Q: The target is an Immunity protein 35 domain-containing protein from Kribbella, or one domain of it: MSVTEARTVLAAWLAQHSVAPDTWTPEALQGWHTSHAEEWIVFTSPGNANRLFLVADSNVFSFAPSELSLAKAVRAAREEGQR

The starting antibody Fv is: VH: EVQLVESGGGLVQPGGSLRLSCAASGFTISDYLMNWVRQAPGKGLEWVGEIESMSSRGTTHYAESVKGRFTISRDDSKNSLYLQMNSLKTEDTAVYYCAREGRTSSFSVPERLPPTPWGQGTTVTVSS VL: DIVMTQTPLSLSVTPGQPASISCKSSQSLRASNIFTSLNWVLQKPGQSPQRLIYEGSNRLSGVPDRFSGSGSGTDFTLKISRVEAEDVGVYYCMQDLDLDTFGQGTKLEIK

Predicted structure:
């Protein structure tokens, strides 16, 4: 999955789970940091390093890295996805 | 308010068994990754093991020093975490802490809670 | 198993002076190209442990900015720019890349 495809998935997810749903478009995410952890594309808001989003296929998971490591979050997300 | 309270420590002979409890309040324990950590007298912290959230199948992992002897479990009806310790050795003498880590969420942003302190600890003494 | 090695094991510091604690891991703690599974934990006298730094360099809420974490790969440092009386305790580095492992701890005292 490309970063462009992942932005589309994440934007849709944020629109569903936000108090301001109309502001979330793939273009709004262009300034967000991205990285990869296994099959997951990892997004970080420029303004909040303590909130990460894991995206793979159509699945989105969020977590706070101050409370759960990226490695453990990927493990948990994979286990959740297999259900 | 978020709290973790450990109990069940005591004096036990080598080869014996003991079950520790960790009662959680202010959150649902099965939603989170939970840890046991111990500290031998005058020594540093040693991770004992973890149990993943129910949504992550409740998978357990253990430090090599306790694998096969210790078992972590949860009881959702009592909102409690347990550590079953079998075949105890003098090296298992320690204060035992439980601690909460975070969780992933597929339906909403993670809740903002005060940082969970570790519990206060419960003391296990393994001595002949 | 990832072994965490701290130096020094004990440190005595005059109030207002800096302190520096080193932590080395037996394997790289890099979880991705920009994330590192290294934490710093403080246990004050008579208290339960508390996390100060996560992901190598990020302070938890409420942790004073005189605490800073740095390093990458296998070599990590915690610095306290000006030590205060409330900073006494034992400092642990901890990896959470592959299970969890603590360093031996560094006891910080005021002289």
């Amino acid at each position: 999955m490309s970063v462009t495809e992942a932005r589309t998935v994440l934007a849709a997810w944020l629109a569903q789970h936000s108090v301001a749903p109309d502001t979330w478009t793939p273009e709004a995410l262009q300034g967000w940091h991205t990285s990869h952890a296994e099959e997951w594309i990892v997004f970080t808001s420029p303004g909040n390093a303590n909130r990460l989003f894991l995206v793979a296929d159509s699945n989105v998971f969020s977590f706070a890295p101050s409370e759960l490591s990226l490695a453990k979050a990927v493990r948990a997300a994979r286990e959740e996805g297999q259900r | 308010e978020v709290q973790l309270v450990e109990s069940g420590g005591g004096l036990v002979q080598p080869g014996g068994s003991l079950r520790l409890s960790c009662a959680a309040s202010g959150f649902t324990i099965s939603d989170y990754l939970m840890n046991w950590v111990r500290q031998a007298p005058g020594k540093g912290l040693e991770w004992v093991g973890e149990i993943e959230s129910m949504s992550s199948r409740g998978t357990t992992h253990y430090a090599e020093s306790v694998k096969g002897r210790f078992t972590i479990s949860r009881d959702d009806s009592k909102n409690s975490l347990y550590l079953q310790m079998n075949s105890l050795k003098t090296e298992d003498t320690a204060v035992y802490y439980c601690a909460r880590e975070g969780r992933t969420s597929s339906f909403s942003v993670p809740e903002r809670l005060p940082p969970t302190p570790w519990g206060q600890g419960t003391t296990v003494t393994v001595s002949s | 198993d990832i072994v965490m090695t701290q130096t020094p094991l004990s440190l005595s510091v005059t109030p207002g002076q800096p302190a520096s604690i080193s932590c080395k891991s037996s394997q790289s703690l890099r979880a991705s190209n920009i994330f590192t599974s290294l934490n710093w934990v403080l246990q004050k006298p008579g208290q339960s442990p508390q996390r100060l730094i996560y992901e190598g360099s990020n302070r938890l809420s409420g942790v004073p900015d005189r605490f800073s974490g740095s390093g990458s790969g296998t070599d990590f440092t915690l610095k306290i720019s000006r030590v205060e009386a409330e900073d006494v305790g034992v400092y642990y580095c901890m990896q959470d890349l592959d299970l969890d492992t603590f360093g031996q701890g560094t006891k910080l005292e005021i002289k």

Where do they meet?

A: Numbering is sequential along each chain, and residues not marked VH or VL are the target's. CDR-H3 follows the F61 to F63 strand and the loop after it, CDR-H2 faces the helix carrying R75, E79 and E80, and CDR-L1 covers S35 and L70. All structures and outcomes here are computed, not measured, and may be mistaken.

Q: The first round makes VH S to R at position 55, VH S to G at 106 and VL I to L at 34. The old side chains touch E80, F61 and S35, respectively. Is this favourable for binding?

A: It is predicted to be neutral, so the start remains the baseline. VH R55 forms a salt bridge with E80, VH G106 loses F61, and VL L34 keeps S35. Gain and loss may cancel.

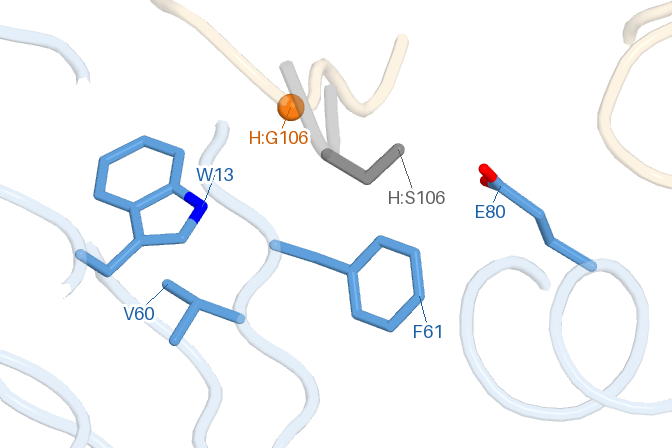
VH S to G at position 106, with the old side chain gray, the new orange, and target W13, V60, F61 and E80 blue. Each close-up shows one of several predicted models, with close polar atoms joined by dashes; a bond that most other predictions lack is treated as absent in the text.

Q: VH G102 hydrogen-bonds to E67, backbone to backbone, and VH S108 grazes W13, H17 and S62. Is G to D at 102 with S to G at 108 beneficial?

A: No, the prediction is highly detrimental. No reliable pose emerges, so contacts cannot explain it.

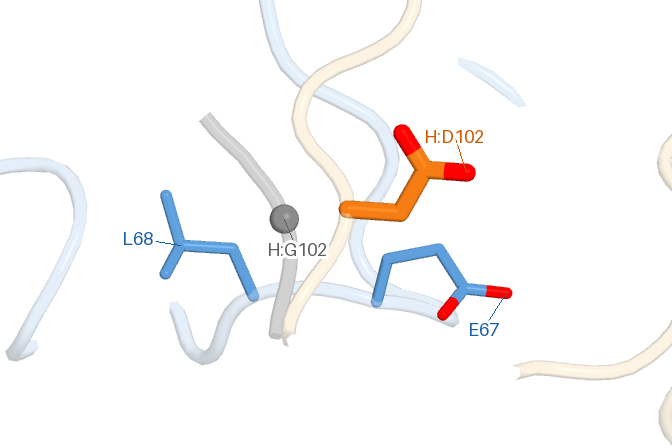
VH G to D at position 102, with target E67 and L68.

Q: VH R112 has no lasting contact. Is R to D there harmful or helpful?

A: Helpful in the model, and it enters the baseline. VH D112 skims N48 and R51, while VH P110 gains A64. Replacing a positive charge near R51 probably eases repulsion.

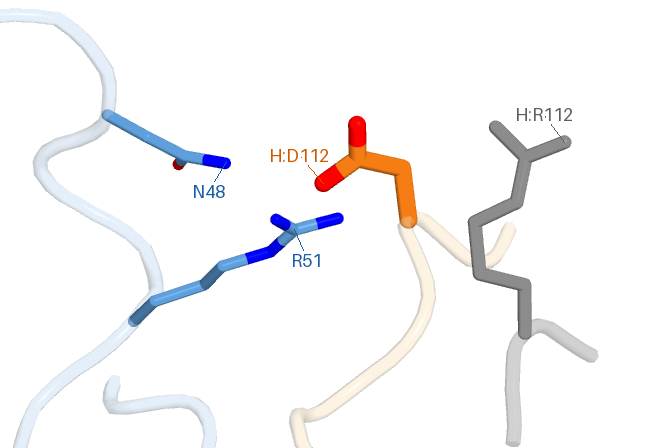
VH R to D at position 112, with target N48 and R51 and the old binder overlaid on the new pose.

Q: VH S55 touches E80, and VH T104 touches F61 and A73. With S to R at 55 and T to V at 104, would the binder hold more firmly?

A: Yes, it is expected to, and both carry forward. VH R55 adds a backbone hydrogen bond to R83, and VH V104 adds A76. Trading a hydroxyl for a methyl plausibly suits this nonpolar patch, though neither mutation is isolated.

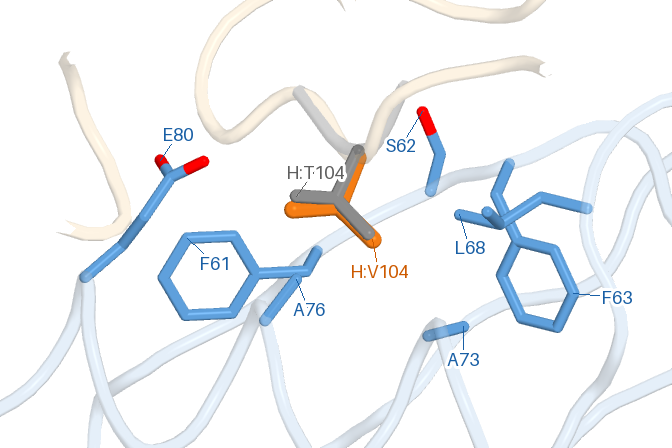
VH T to V at position 104, with target F61, A73 and A76.

Q: VL S37 brushes S69. Does S to T there compromise binding?

A: No, predicted binding matches the baseline, which stays. Threonine also just brushes S69, so its extra methyl seems to add little.

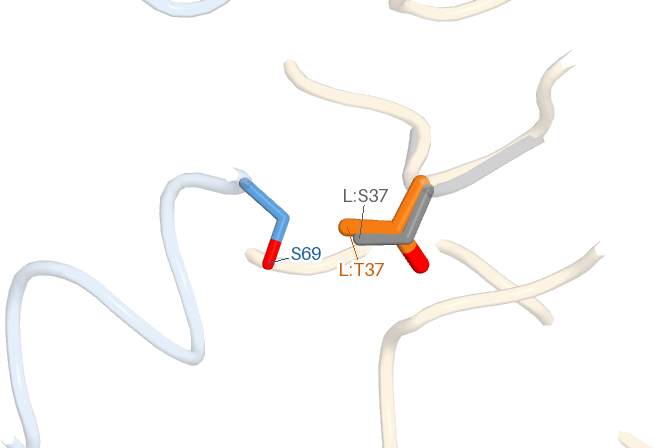
VL S to T at position 37, with target S69.

Q: Next come VH R to S at 55, VH V to Y at 104 and VL D to S at 96. The old residues meet E80 and R83, the F61 patch, and S69, respectively. Which way does binding move?

A: Steeply downward, by prediction. VH S55 nearly loses E80, and VL S96 keeps only its backbone bond to S69. VH Y104 gains hydrogen bonds to A76 and E80 but leaves A73. Lost packing may outweigh the new bonds.

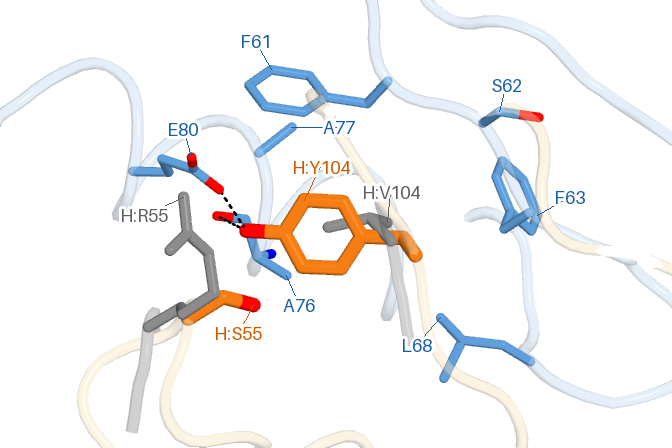
VH V to Y at position 104 and R to S at 55, with target F61, A76, A77 and E80.

Q: VH E52 pairs with R75, VH G102 bonds to E67, and VL I34 rests on S35. Is it favourable to change E to L at 52, G to S at 102 and I to G at 34?

A: No, it is computed to be very unfavourable. The VH 52 salt bridge and VL 34 packing vanish, and either could matter. VH S102 keeps the backbone bond.

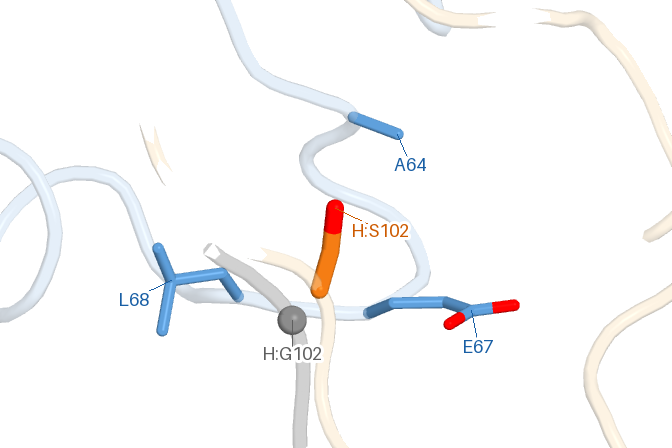
VH G to S at position 102, with target A64, E67 and L68.

Q: VH R103 grazes S62, F63 and L68, while VH S106 and VH F107 make backbone bonds to W13 and H17, respectively. Are R to K at 103, S to P at 106 and F to G at 107 beneficial together?

A: No, detrimental in the model. VH K103 and VH P106 preserve their contacts, but VH G107 loses the H17 bond, perhaps because glycine loosens the loop.

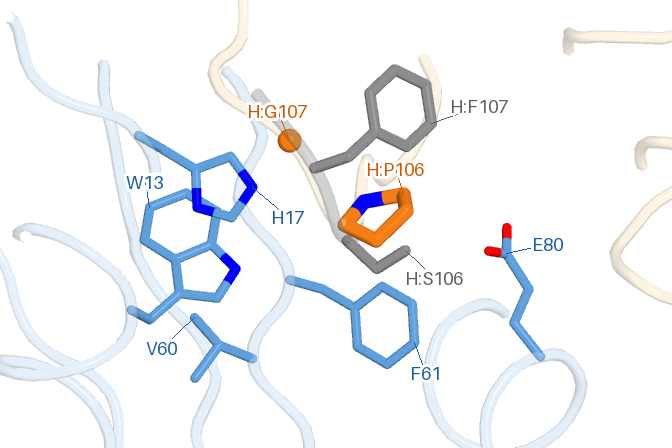
VH S to P at position 106 and F to G at 107, with target W13, H17 and F61.

Q: Take VH E to D at 101, V to D at 104 and F to G at 107, where the old residues engage K72, the F61 patch and H17. Harmful or helpful?

A: Severely harmful, the prediction says, with no dependable pose to inspect. A charge on the nonpolar patch and a shorter reach toward K72 are possible causes.

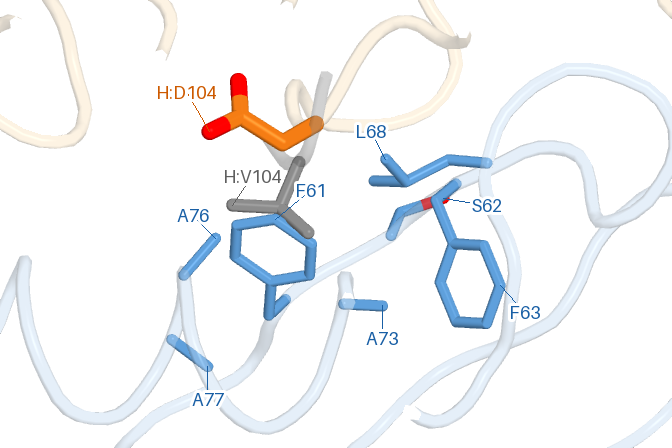
VH V to D at position 104, with target F61, A73 and A76.

Q: With only VH G to L at 102, whose backbone bonds to E67, would the hold be firmer?

A: No, the modelled hold is far weaker, and the pose is uncertain. Every replacement of this glycine so far accompanies a large drop, suggesting tight space or a backbone shape that favours glycine.

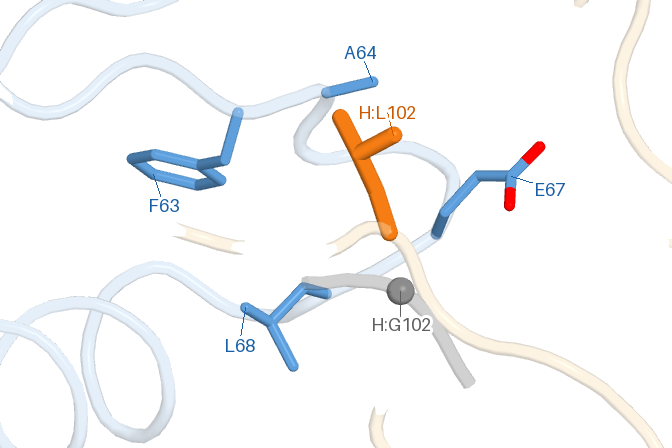
VH G to L at position 102, with target F63, A64, E67 and L68.

Q: Consider VH L to K at 113, VH T to G at 116 and VL R to L at 30. Only the threonine touches the target, faintly, at E67. Do these compromise binding?

A: No, they are predicted to match the baseline, which stands. Their contacts stay minimal, probably explaining the tolerance.

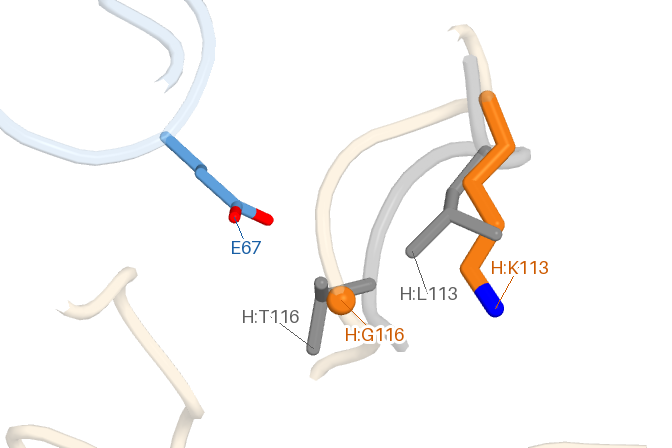
VH T to G at position 116 and L to K at 113, with target E67.

Q: VH R103 skims S62, F63 and L68, and VL I34 lies against S35. Where does binding go with R to T at 103 and I to D at 34?

A: Predicted binding stays flat, and neither is kept. VH T103 skims the same residues. VL D34 adds H33 contact and a hydrogen bond to S35, perhaps offset by the cost of shedding water.

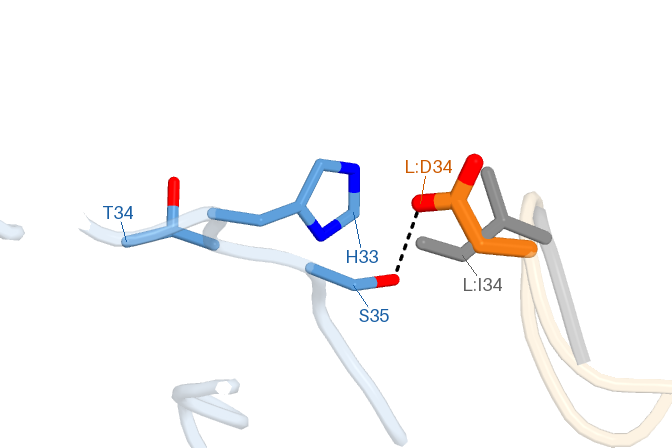
VL I to D at position 34, with target H33, T34 and S35.

Q: VH E52 pairs with R75 but sits near E79. VH P110 contacts R51 and S62 through A64, and VL S32 grazes S35, H36 and L70. Are E to R at 52, P to L at 110 and S to H at 32 favourable?

A: Yes, favourable as computed, and all join the baseline. VH R52 pairs with E79, despite nearby R75. VH L110 makes a backbone bond to S62, and VL H32 settles against A37, E38 and L70. VH E111 gains a salt bridge to R51, while VH E50 loses those to K72 and R75. The gains apparently prevail, but no single mutation can be credited.

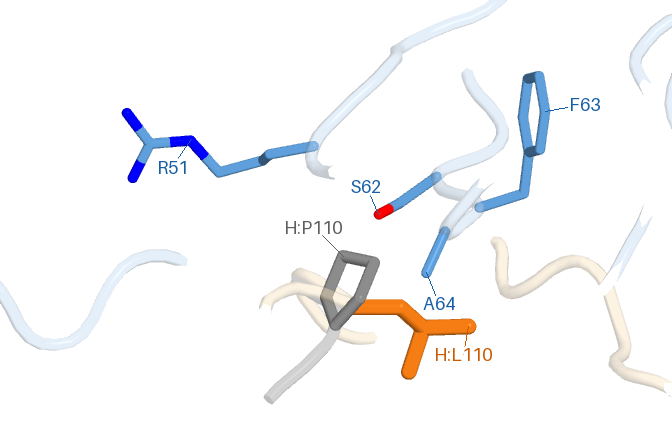
VH P to L at position 110, with target R51, S62, F63 and A64.

Q: Is it beneficial to combine VH R to T at 103, still loosely beside S62, F63 and L68, with VH E to N at 111, the partner of R51?

A: No, it is predicted to be detrimental. VH N111 offers R51 only a hydrogen bond. Since VH T103 keeps its contacts and appears tolerated earlier, the lost salt bridge is the likelier cause.

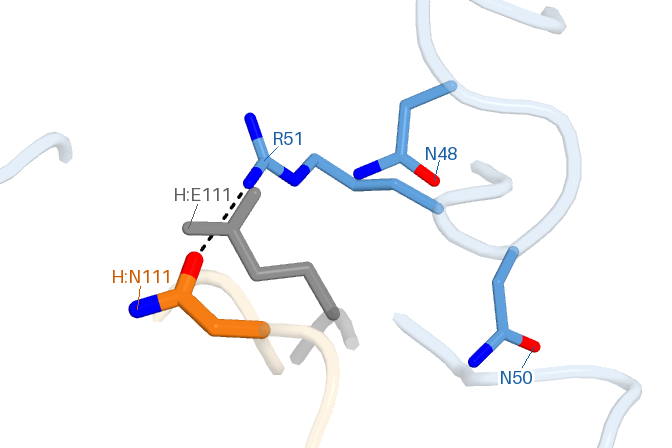
VH E to N at position 111, with target N48, N50 and R51.

Q: VH S56 hydrogen-bonds to E79, VH D112 brushes N48 and N50, and VL I34 touches S35 and L70. Do S to F at 56, D to L at 112 and I to S at 34 harm or help?

A: They harm the modelled complex greatly. VH F56 touches A76 and E79 without the hydrogen bond, VH L112 makes only glancing contacts, and VL S34 disengages. Each may contribute.

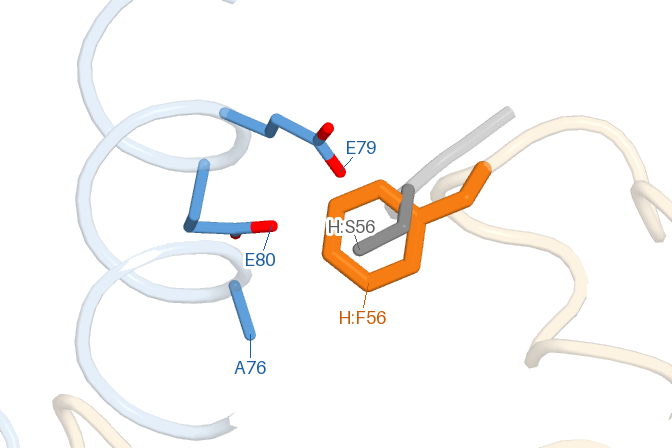
VH S to F at position 56, with target A76, E79 and E80.

Q: VH L110 engages S62 and F63, and VL Y54 covers N50, P65 and S66. Would L to H at 110 with Y to L at 54 give a firmer hold?

A: No, a much looser one is expected. VH H110 loses the S62 backbone bond, and VL L54 trades N50 and P65 for E67. Losing an aromatic ring against proline may be part of the cost.

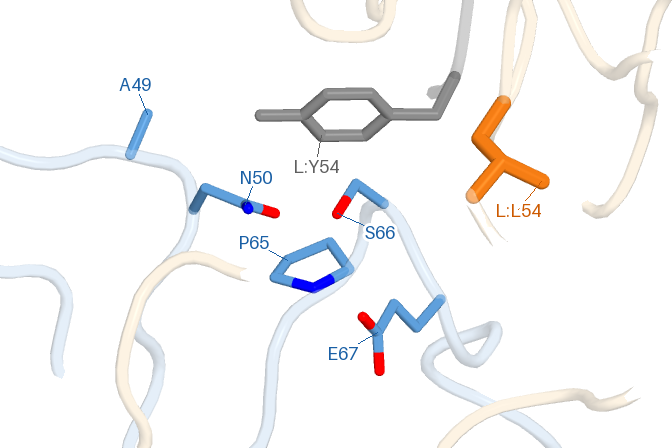
VL Y to L at position 54, with target N50, P65, S66 and E67.

Q: Which design ranks highest overall?

A: The one with VH R52, R55, V104, L110 and D112 plus VL H32, predicted to bind far better than the start, with a confidently modelled interface: VH: EVQLVESGGGLVQPGGSLRLSCAASGFTISDYLMNWVRQAPGKGLEWVGEIRSMRSRGTTHYAESVKGRFTISRDDSKNSLYLQMNSLKTEDTAVYYCAREGRVSSFSVLEDLPPTPWGQGTTVTVSS VL: DIVMTQTPLSLSVTPGQPASISCKSSQSLRAHNIFTSLNWVLQKPGQSPQRLIYEGSNRLSGVPDRFSGSGSGTDFTLKISRVEAEDVGVYYCMQDLDLDTFGQGTKLEIK

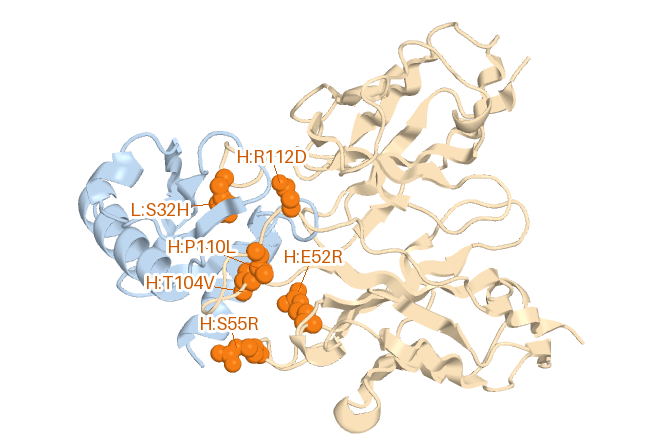
The final complex, with the target pale blue, the binder pale orange and side chains differing from the start as orange spheres.

Q: What does this target want from a binder?

A: The predictions favour a CDR-H3 that bonds through its backbone to E67 and S62, with glycine at VH 102 and a compact nonpolar side chain at VH 104. They favour matched charges: acids at VH 101 and VL 100 for K72, acids at VH 111 and 112 near R51, and arginines at VH 52 and 55 facing E79 and E80. VL H32, I34 and F35 cover the target's L70, and VL Y54 covers P65.

They disfavour enlarging VH 102 or removing the charge at VH 111. Less certainly, since these mutations come in groups, they argue against bulk or charge at VH 104, glycine at VH 107, a very small residue at VL 34, and losing VH S56 or VL Y54.